The binder covered a surface of the HMA domain-containing protein from Actinomycetota formed by an acidic helix with an exposed phenylalanine, part of a second helix, and the adjoining loops. The binder itself was a 90-residue helical minibinder that met this surface mainly through its first two helices.

Target sequence: MSSDTIDLTVTGMTCTGCSGKVRSALESTPGVAQADVSHETGLARVTPDGTVPAEDLDFALDEAVEGAGYRVAAS

Starting binder: MSPMFRFIVEAYNEYIKEGDKEKARKAAKVLVVGAIQSDDEEAKKIAIEAADKYLKVVGDEEKLKKVKEAEKKAKGGKEALKGIKKVLNQ

In silico complex, binder last:
Amino acid sequence: MSSDTIDLTVTGMTCTGCSGKVRSALESTPGVAQADVSHETGLARVTPDGTVPAEDLDFALDEAVEGAGYRVAAS
Amino acid sequence: MSPMFRFIVEAYNEYIKEGDKEKARKAAKVLVVGAIQSDDEEAKKIAIEAADKYLKVVGDEEKLKKVKEAEKKAKGGKEALKGIKKVLNQ
């Protein structure tokens, strides 16, 4: 019931190489089970692994996108 | 140590320097989880130190005491970090 995905809008991704970097950064982030990233839509959909509370995970995901060289759009 | 873990360490240090207690807390909690999941003993040491420093900076002496007790009881860094995780989530 509870382990919903977290959606991020990532700006600056122009190709599959870009989305691959973002996906890799997200999946190496503590608290992330997997990530699906599309450069075509700018959408990153993250599945939490349950080890990190949502507010902390939101912070970590922003850091991961920035660490990969891209930005999270304010929603 | 993963590049993402290292990036979060740098971010944590900046938040401490800037006095952003909320972001420093979140960064410390994420570092602890990452270190629990890692086979890297240096990462575990870094995460333990980050949690200690955060609690000293914010002046939460009760939680710092609990974290120090968890560190004393643990036989290894992973056990210490699991105890620290519980304290930081309180």

All structures and binding effects here were predicted by computation, and none was measured experimentally. Each candidate was made by mutating the incumbent, the best binder so far, and was compared with it.

## Candidate 1: F7->W/A11->K

In binder helix 1, F7 lay against target E63, E66 and G67, while A11 only grazed E63. Predicted binding was stronger, and the pair entered the incumbent. W7 kept those contacts and hydrogen-bonded to the E63 backbone, K11 rested on E63, and binder M4 reached target A25. The indole's hydrogen-bond donor and a positive charge near the acidic helix may both have helped.

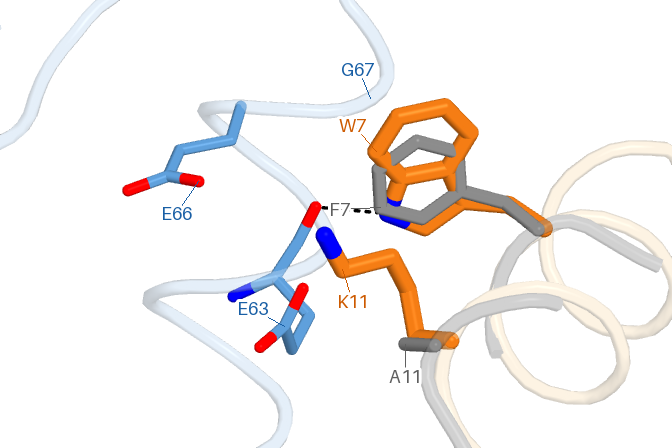
F7->W/A11->K, with old side chains gray, new ones orange, and target E63, E66 and G67 blue. Dashes in these pictures mark polar contacts in a single prediction; the discussion ignores those that don't recur across predictions.

## Candidate 2: I8->W/K26->V

I8 in helix 1 brushed target P30, and K26 in helix 2 leaned on target F59. Computed binding went down sharply. No reliable placement of the binder emerged, so contacts could not show which mutation was responsible.

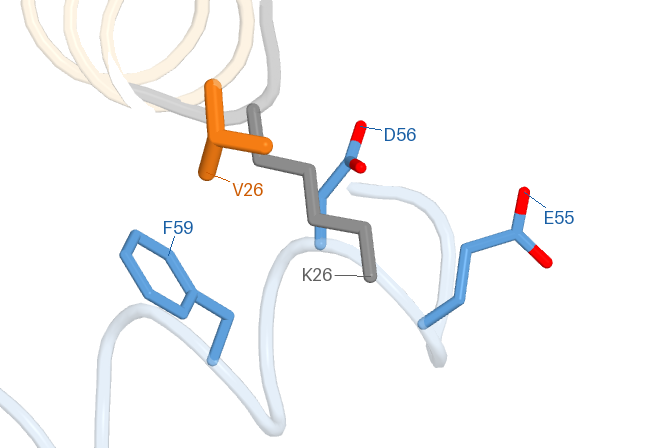
K26->V beside target E55, D56 and F59.

## Candidate 3: V30->A

V30 in helix 2 sat among target P30, D56 and A60. Alanine came out far behind in the prediction. The binder adopted a different pose, with A30 against target D56 and F59, suggesting that valine's two methyl groups had helped to seat the helix.

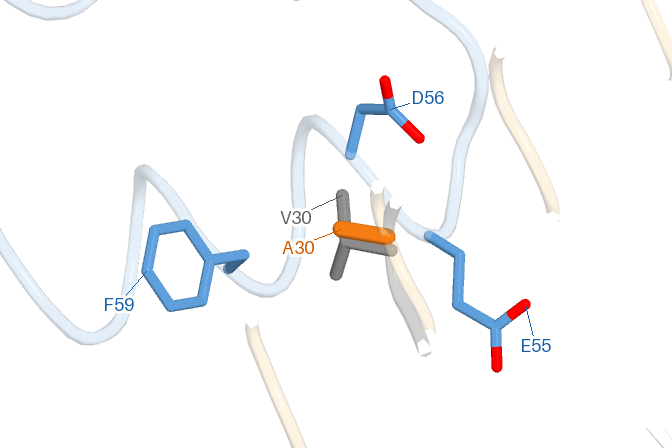
V30->A in overlaid binder models, with target E55, D56 and F59.

## Candidate 4: Q37->N

Q37, further along helix 2, formed a hydrogen bond with T51 in a target loop. Shortening it was predicted to diminish binding. N37 made no lasting contact, probably because its amide, one methylene closer to the backbone, could not reach.

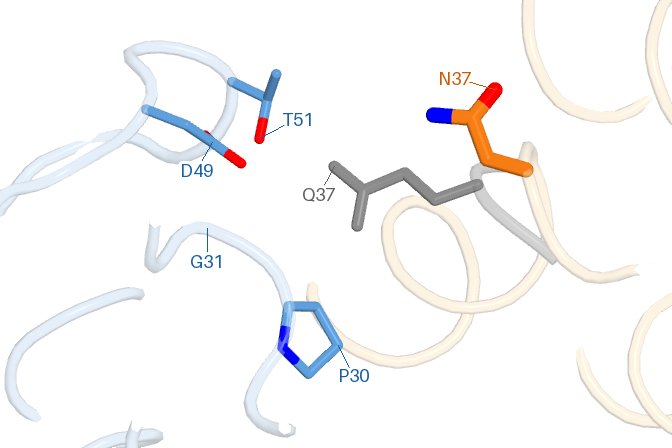
Q37->N near target P30, G31, D49 and T51.

## Candidate 5: K11->M/K29->R

K11 touched target E63, and K29 in helix 2 formed a salt bridge with target D56. Predicted binding was essentially unchanged, and the incumbent stayed. M11 still touched E63, while R29 paired with both E55 and D56 of the target. Either both mutations mattered little or their effects cancelled.

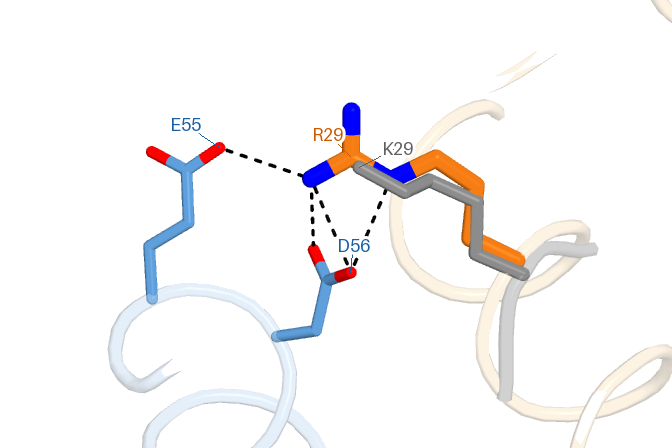
K29->R with target E55 and D56.

## Candidate 6: W7->R

W7 covered target E63, E66 and G67 and bonded to the E63 backbone. Arginine came out level in the prediction and was not retained. R7 preserved the backbone bond, and both it and K11 formed salt bridges with E63, but binder Y15 lost its hydrogen bond there and K23 left target F59. New charge pairs may have offset the lost contacts.

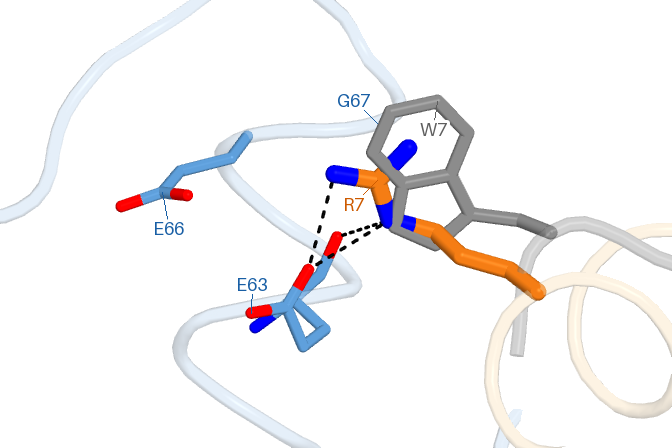
W7->R beside target E63, E66 and G67.

## Candidate 7: K26->E/N89->D

K26 rested on target F59, while N89 in helix 5 skimmed target P53. With both replaced, predicted binding was weaker. E26 still met F59, but both new carboxylates lay near target D56, and binder K85 lost its hydrogen bond to the target T51 backbone. Charge repulsion was the likely cause, although neither mutation was tested alone.

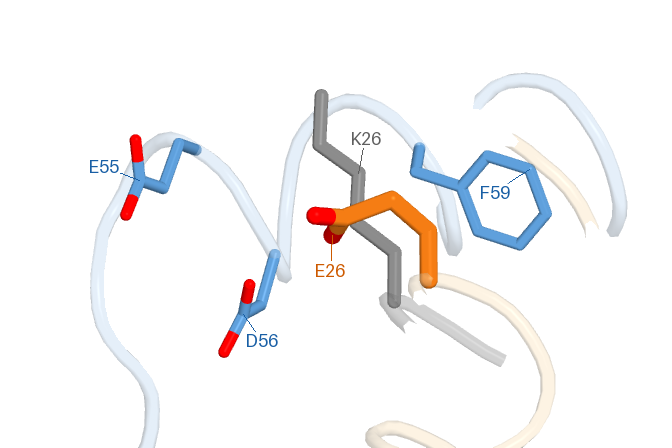
K26->E near target E55, D56 and F59.

## Candidate 8: K29->S

K29 lay along target D56 and paired with its charge. Computed binding went up, and serine was carried forward. S29 hydrogen-bonded to D56, while binder R25 gained a salt bridge to the same residue. The small side chain may have given R25 access that neither lysine nor arginine at this position encouraged.

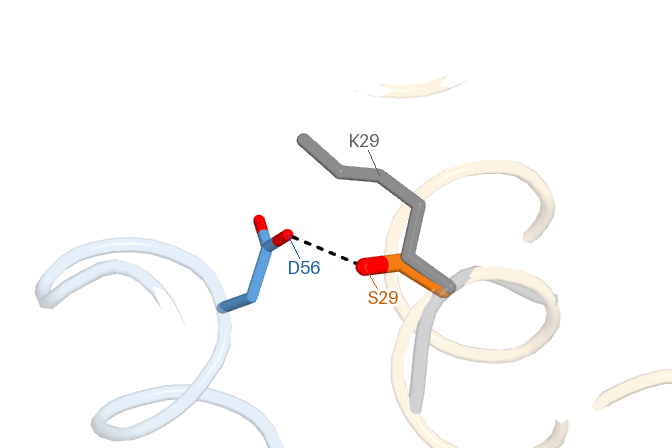
K29->S with target D56.

## Candidate 9: K11->Q/A27->I

K11 contacted target E63, and A27 in helix 2 contacted target F59. This candidate came out behind in the prediction. Both replacements kept their partners, but binder M4 lost its packing against target T29, as did W7 against E63. The bulkier isoleucine may have shifted the helices, though a contribution from glutamine could not be excluded.

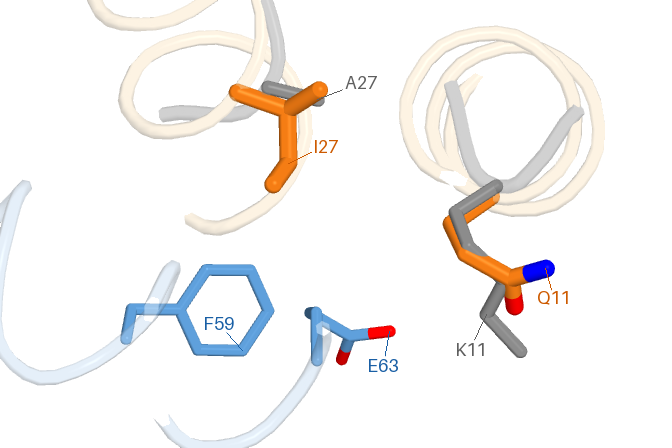
K11->Q/A27->I beside target F59 and E63.

## Candidate 10: G34->I

G34 in helix 2 made only glancing contact with target P30. Isoleucine was predicted to diminish binding greatly. The complex could not be modelled with confidence, perhaps because a branched side chain had no room where the helix passed the target loop.

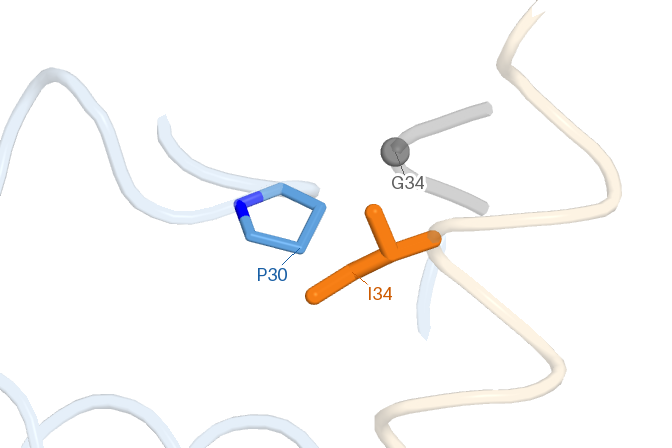
G34->I near target P30.

## Candidate 11: E22->M

E22 in helix 2 placed a negative charge near target E55. Computed binding hardly moved, so the incumbent was kept. M22 found no stable partner, and binder K26 lost a salt bridge to E55, which may have cancelled any relief from repulsion.

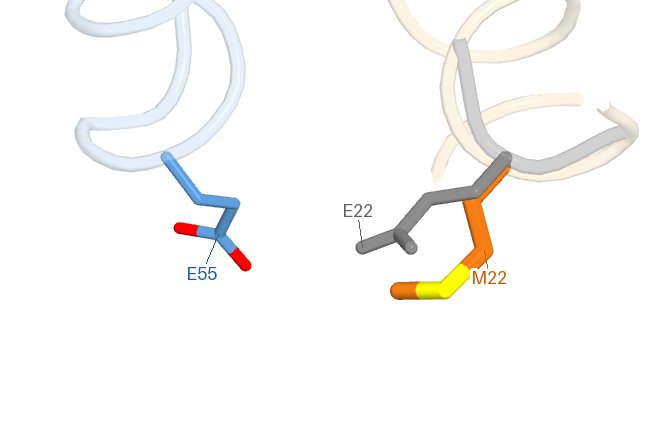
E22->M with target E55.

## Candidate 12: G34->P

Proline replaced the glycine that just reached target P30. Predicted binding was much weaker. P34 pressed against P30, and binder Q37 lost its hydrogen bond to target T51. Proline can distort a helix, but the isoleucine result suggested lack of space as a shared explanation.

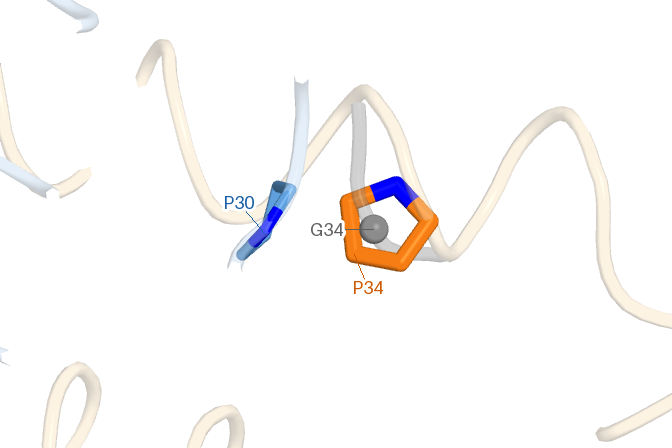
G34->P beside target P30.

## Candidate 13: V30->M

V30 occupied the space bounded by target P30, D56 and A60. With methionine, computed binding went down. M30 kept these partners and added target V52, while binder M4 lost target A25. Together with the alanine result, this implied that the site preferred a side chain of about valine's size.

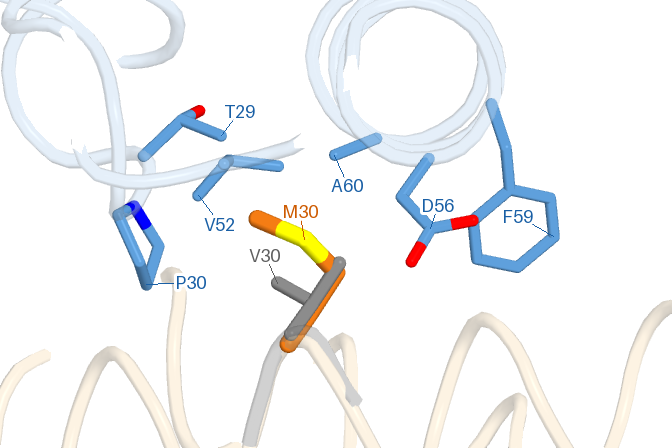
V30->M among target T29, P30, V52, D56, F59 and A60.

## Candidate 14: Y15->S

Y15 in helix 1 lay over target F59 and E63 and hydrogen-bonded to the latter. The prediction was about the same with serine, which was not adopted. S15 had no persistent target contact, so the tyrosine's interactions apparently contributed little on balance.

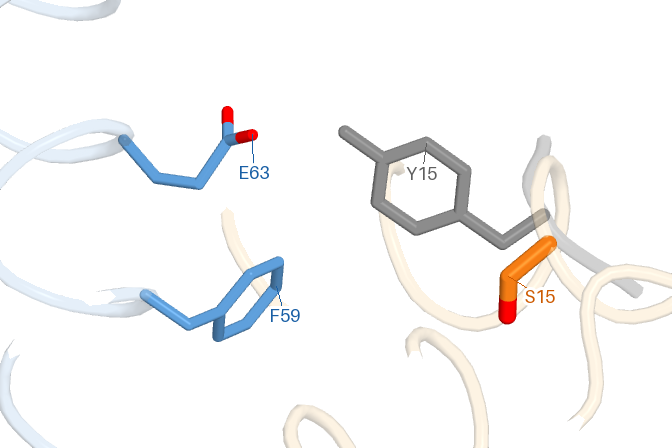
Y15->S near target F59 and E63.

## Candidate 15: Y15->I/R25->N

Y15 touched target F59 and E63, and R25 in helix 2 formed a salt bridge with target D56. The pair fell far behind in the prediction. I15 retained F59, N25 disengaged, and helix 1 rearranged its contacts: K11 and Y12 gained interactions with E63, but W7 lost its backbone bond and M4 left target T29 and A64. Since Y15 had tolerated serine, losing R25 was the likelier cause, although isoleucine could have been disruptive itself.

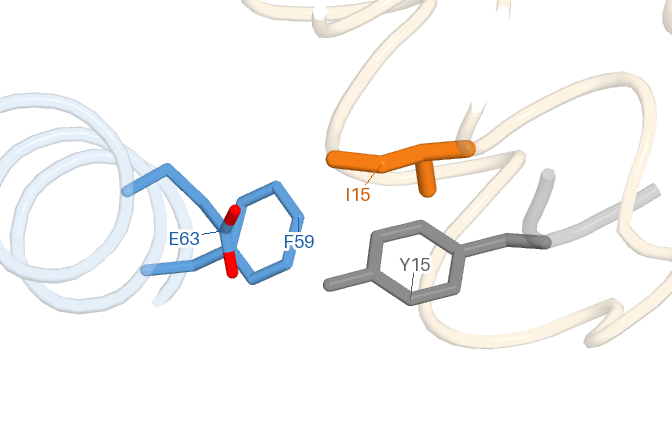
Y15->I with target F59 and E63.

## Candidate 16: Q37->I

The glutamine that hydrogen-bonded to target T51 was exchanged for a nonpolar residue. Predicted binding weakened. I37 settled against target P30 instead. Like asparagine, it gave up T51, which pointed to the value of that hydrogen bond.

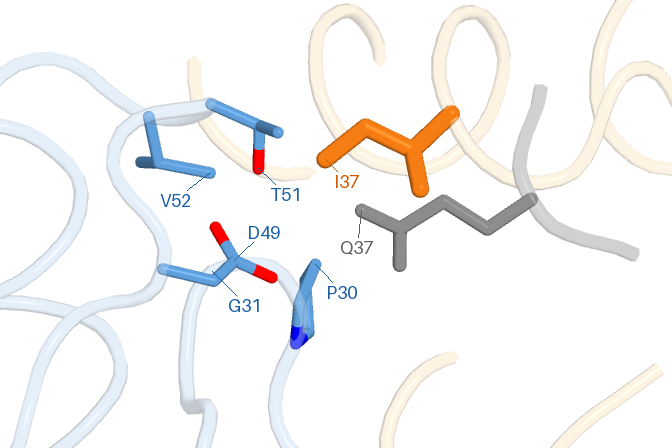
Q37->I beside target P30, G31, D49, T51 and V52.

## Candidate 17: M4->V

M4, early in helix 1, contacted target A25, S28, T29 and A64. Valine was predicted to boost binding and joined the incumbent. V4 kept all but S28, and binder W7 gained a further hydrogen bond to target E63. The compact side chain may have let the helix sit more favorably.

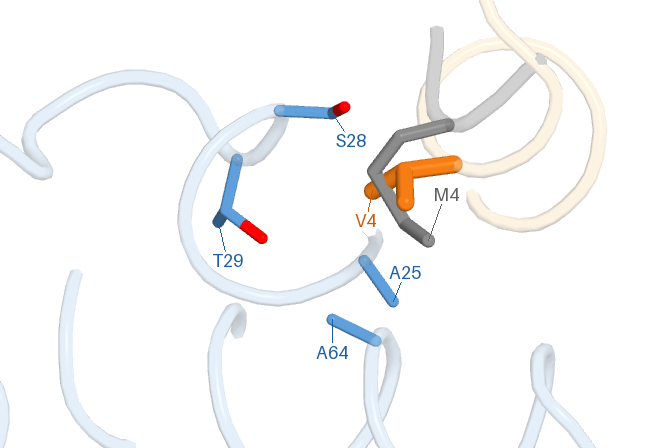
M4->V among target A25, S28, T29 and A64.

## Candidate 18: S2->K

S2, in the binder's N-terminal loop, lightly touched target S28. Computed binding held steady, and the mutation was not kept. K2 made the same marginal contact, consistent with a position at the rim of the interface.

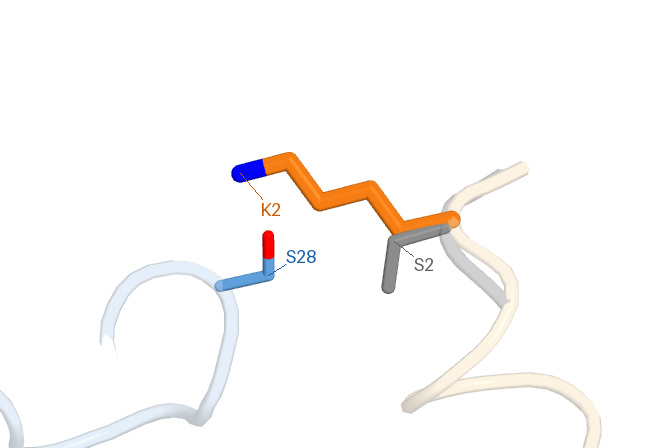
S2->K near target S28.

## The resulting binder

The best design carried M4->V/F7->W/A11->K/K29->S, and its predicted binding was far stronger than that of the starting binder, with a confidently modelled interface.

Final sequence: MSPVFRWIVEKYNEYIKEGDKEKARKAASVLVVGAIQSDDEEAKKIAIEAADKYLKVVGDEEKLKKVKEAEKKAKGGKEALKGIKKVLNQ

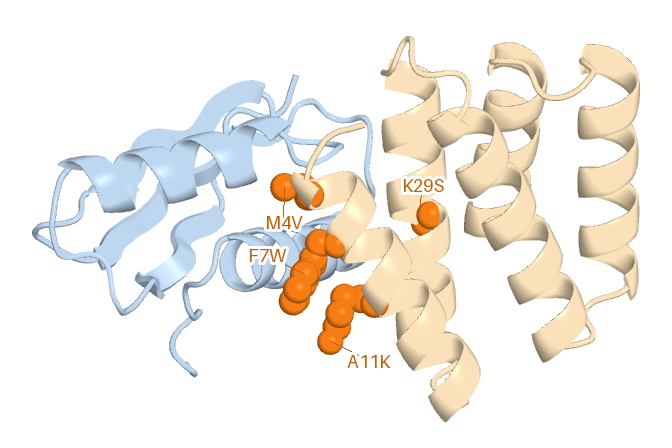
The final complex, with the target pale blue, the binder pale orange, and side chains that differ from the start as orange spheres.

On binder helix 1, the predictions favored a compact nonpolar residue at position 4 against target A25, T29 and A64. They also favored tryptophan at 7 together with lysine at 11 around target E63, although arginine at 7, another large hydrogen-bond donor, served about equally well. Positions 2, 15 and 22 each tolerated a substitution without gain.

On helix 2, the predictions favored valine at 30 and glycine at 34 beside target P30, and glutamine at 37 to reach target T51. Target E55 and D56 were best met by arginine at 25 with a small polar residue at 29, while binder K26 and A27 remained against target F59. They disfavored resizing position 30, filling the space at 34, and losing the hydrogen bond at 37. Paired mutations argued, less directly, against removing R25, enlarging A27 or placing acidic side chains near target D56.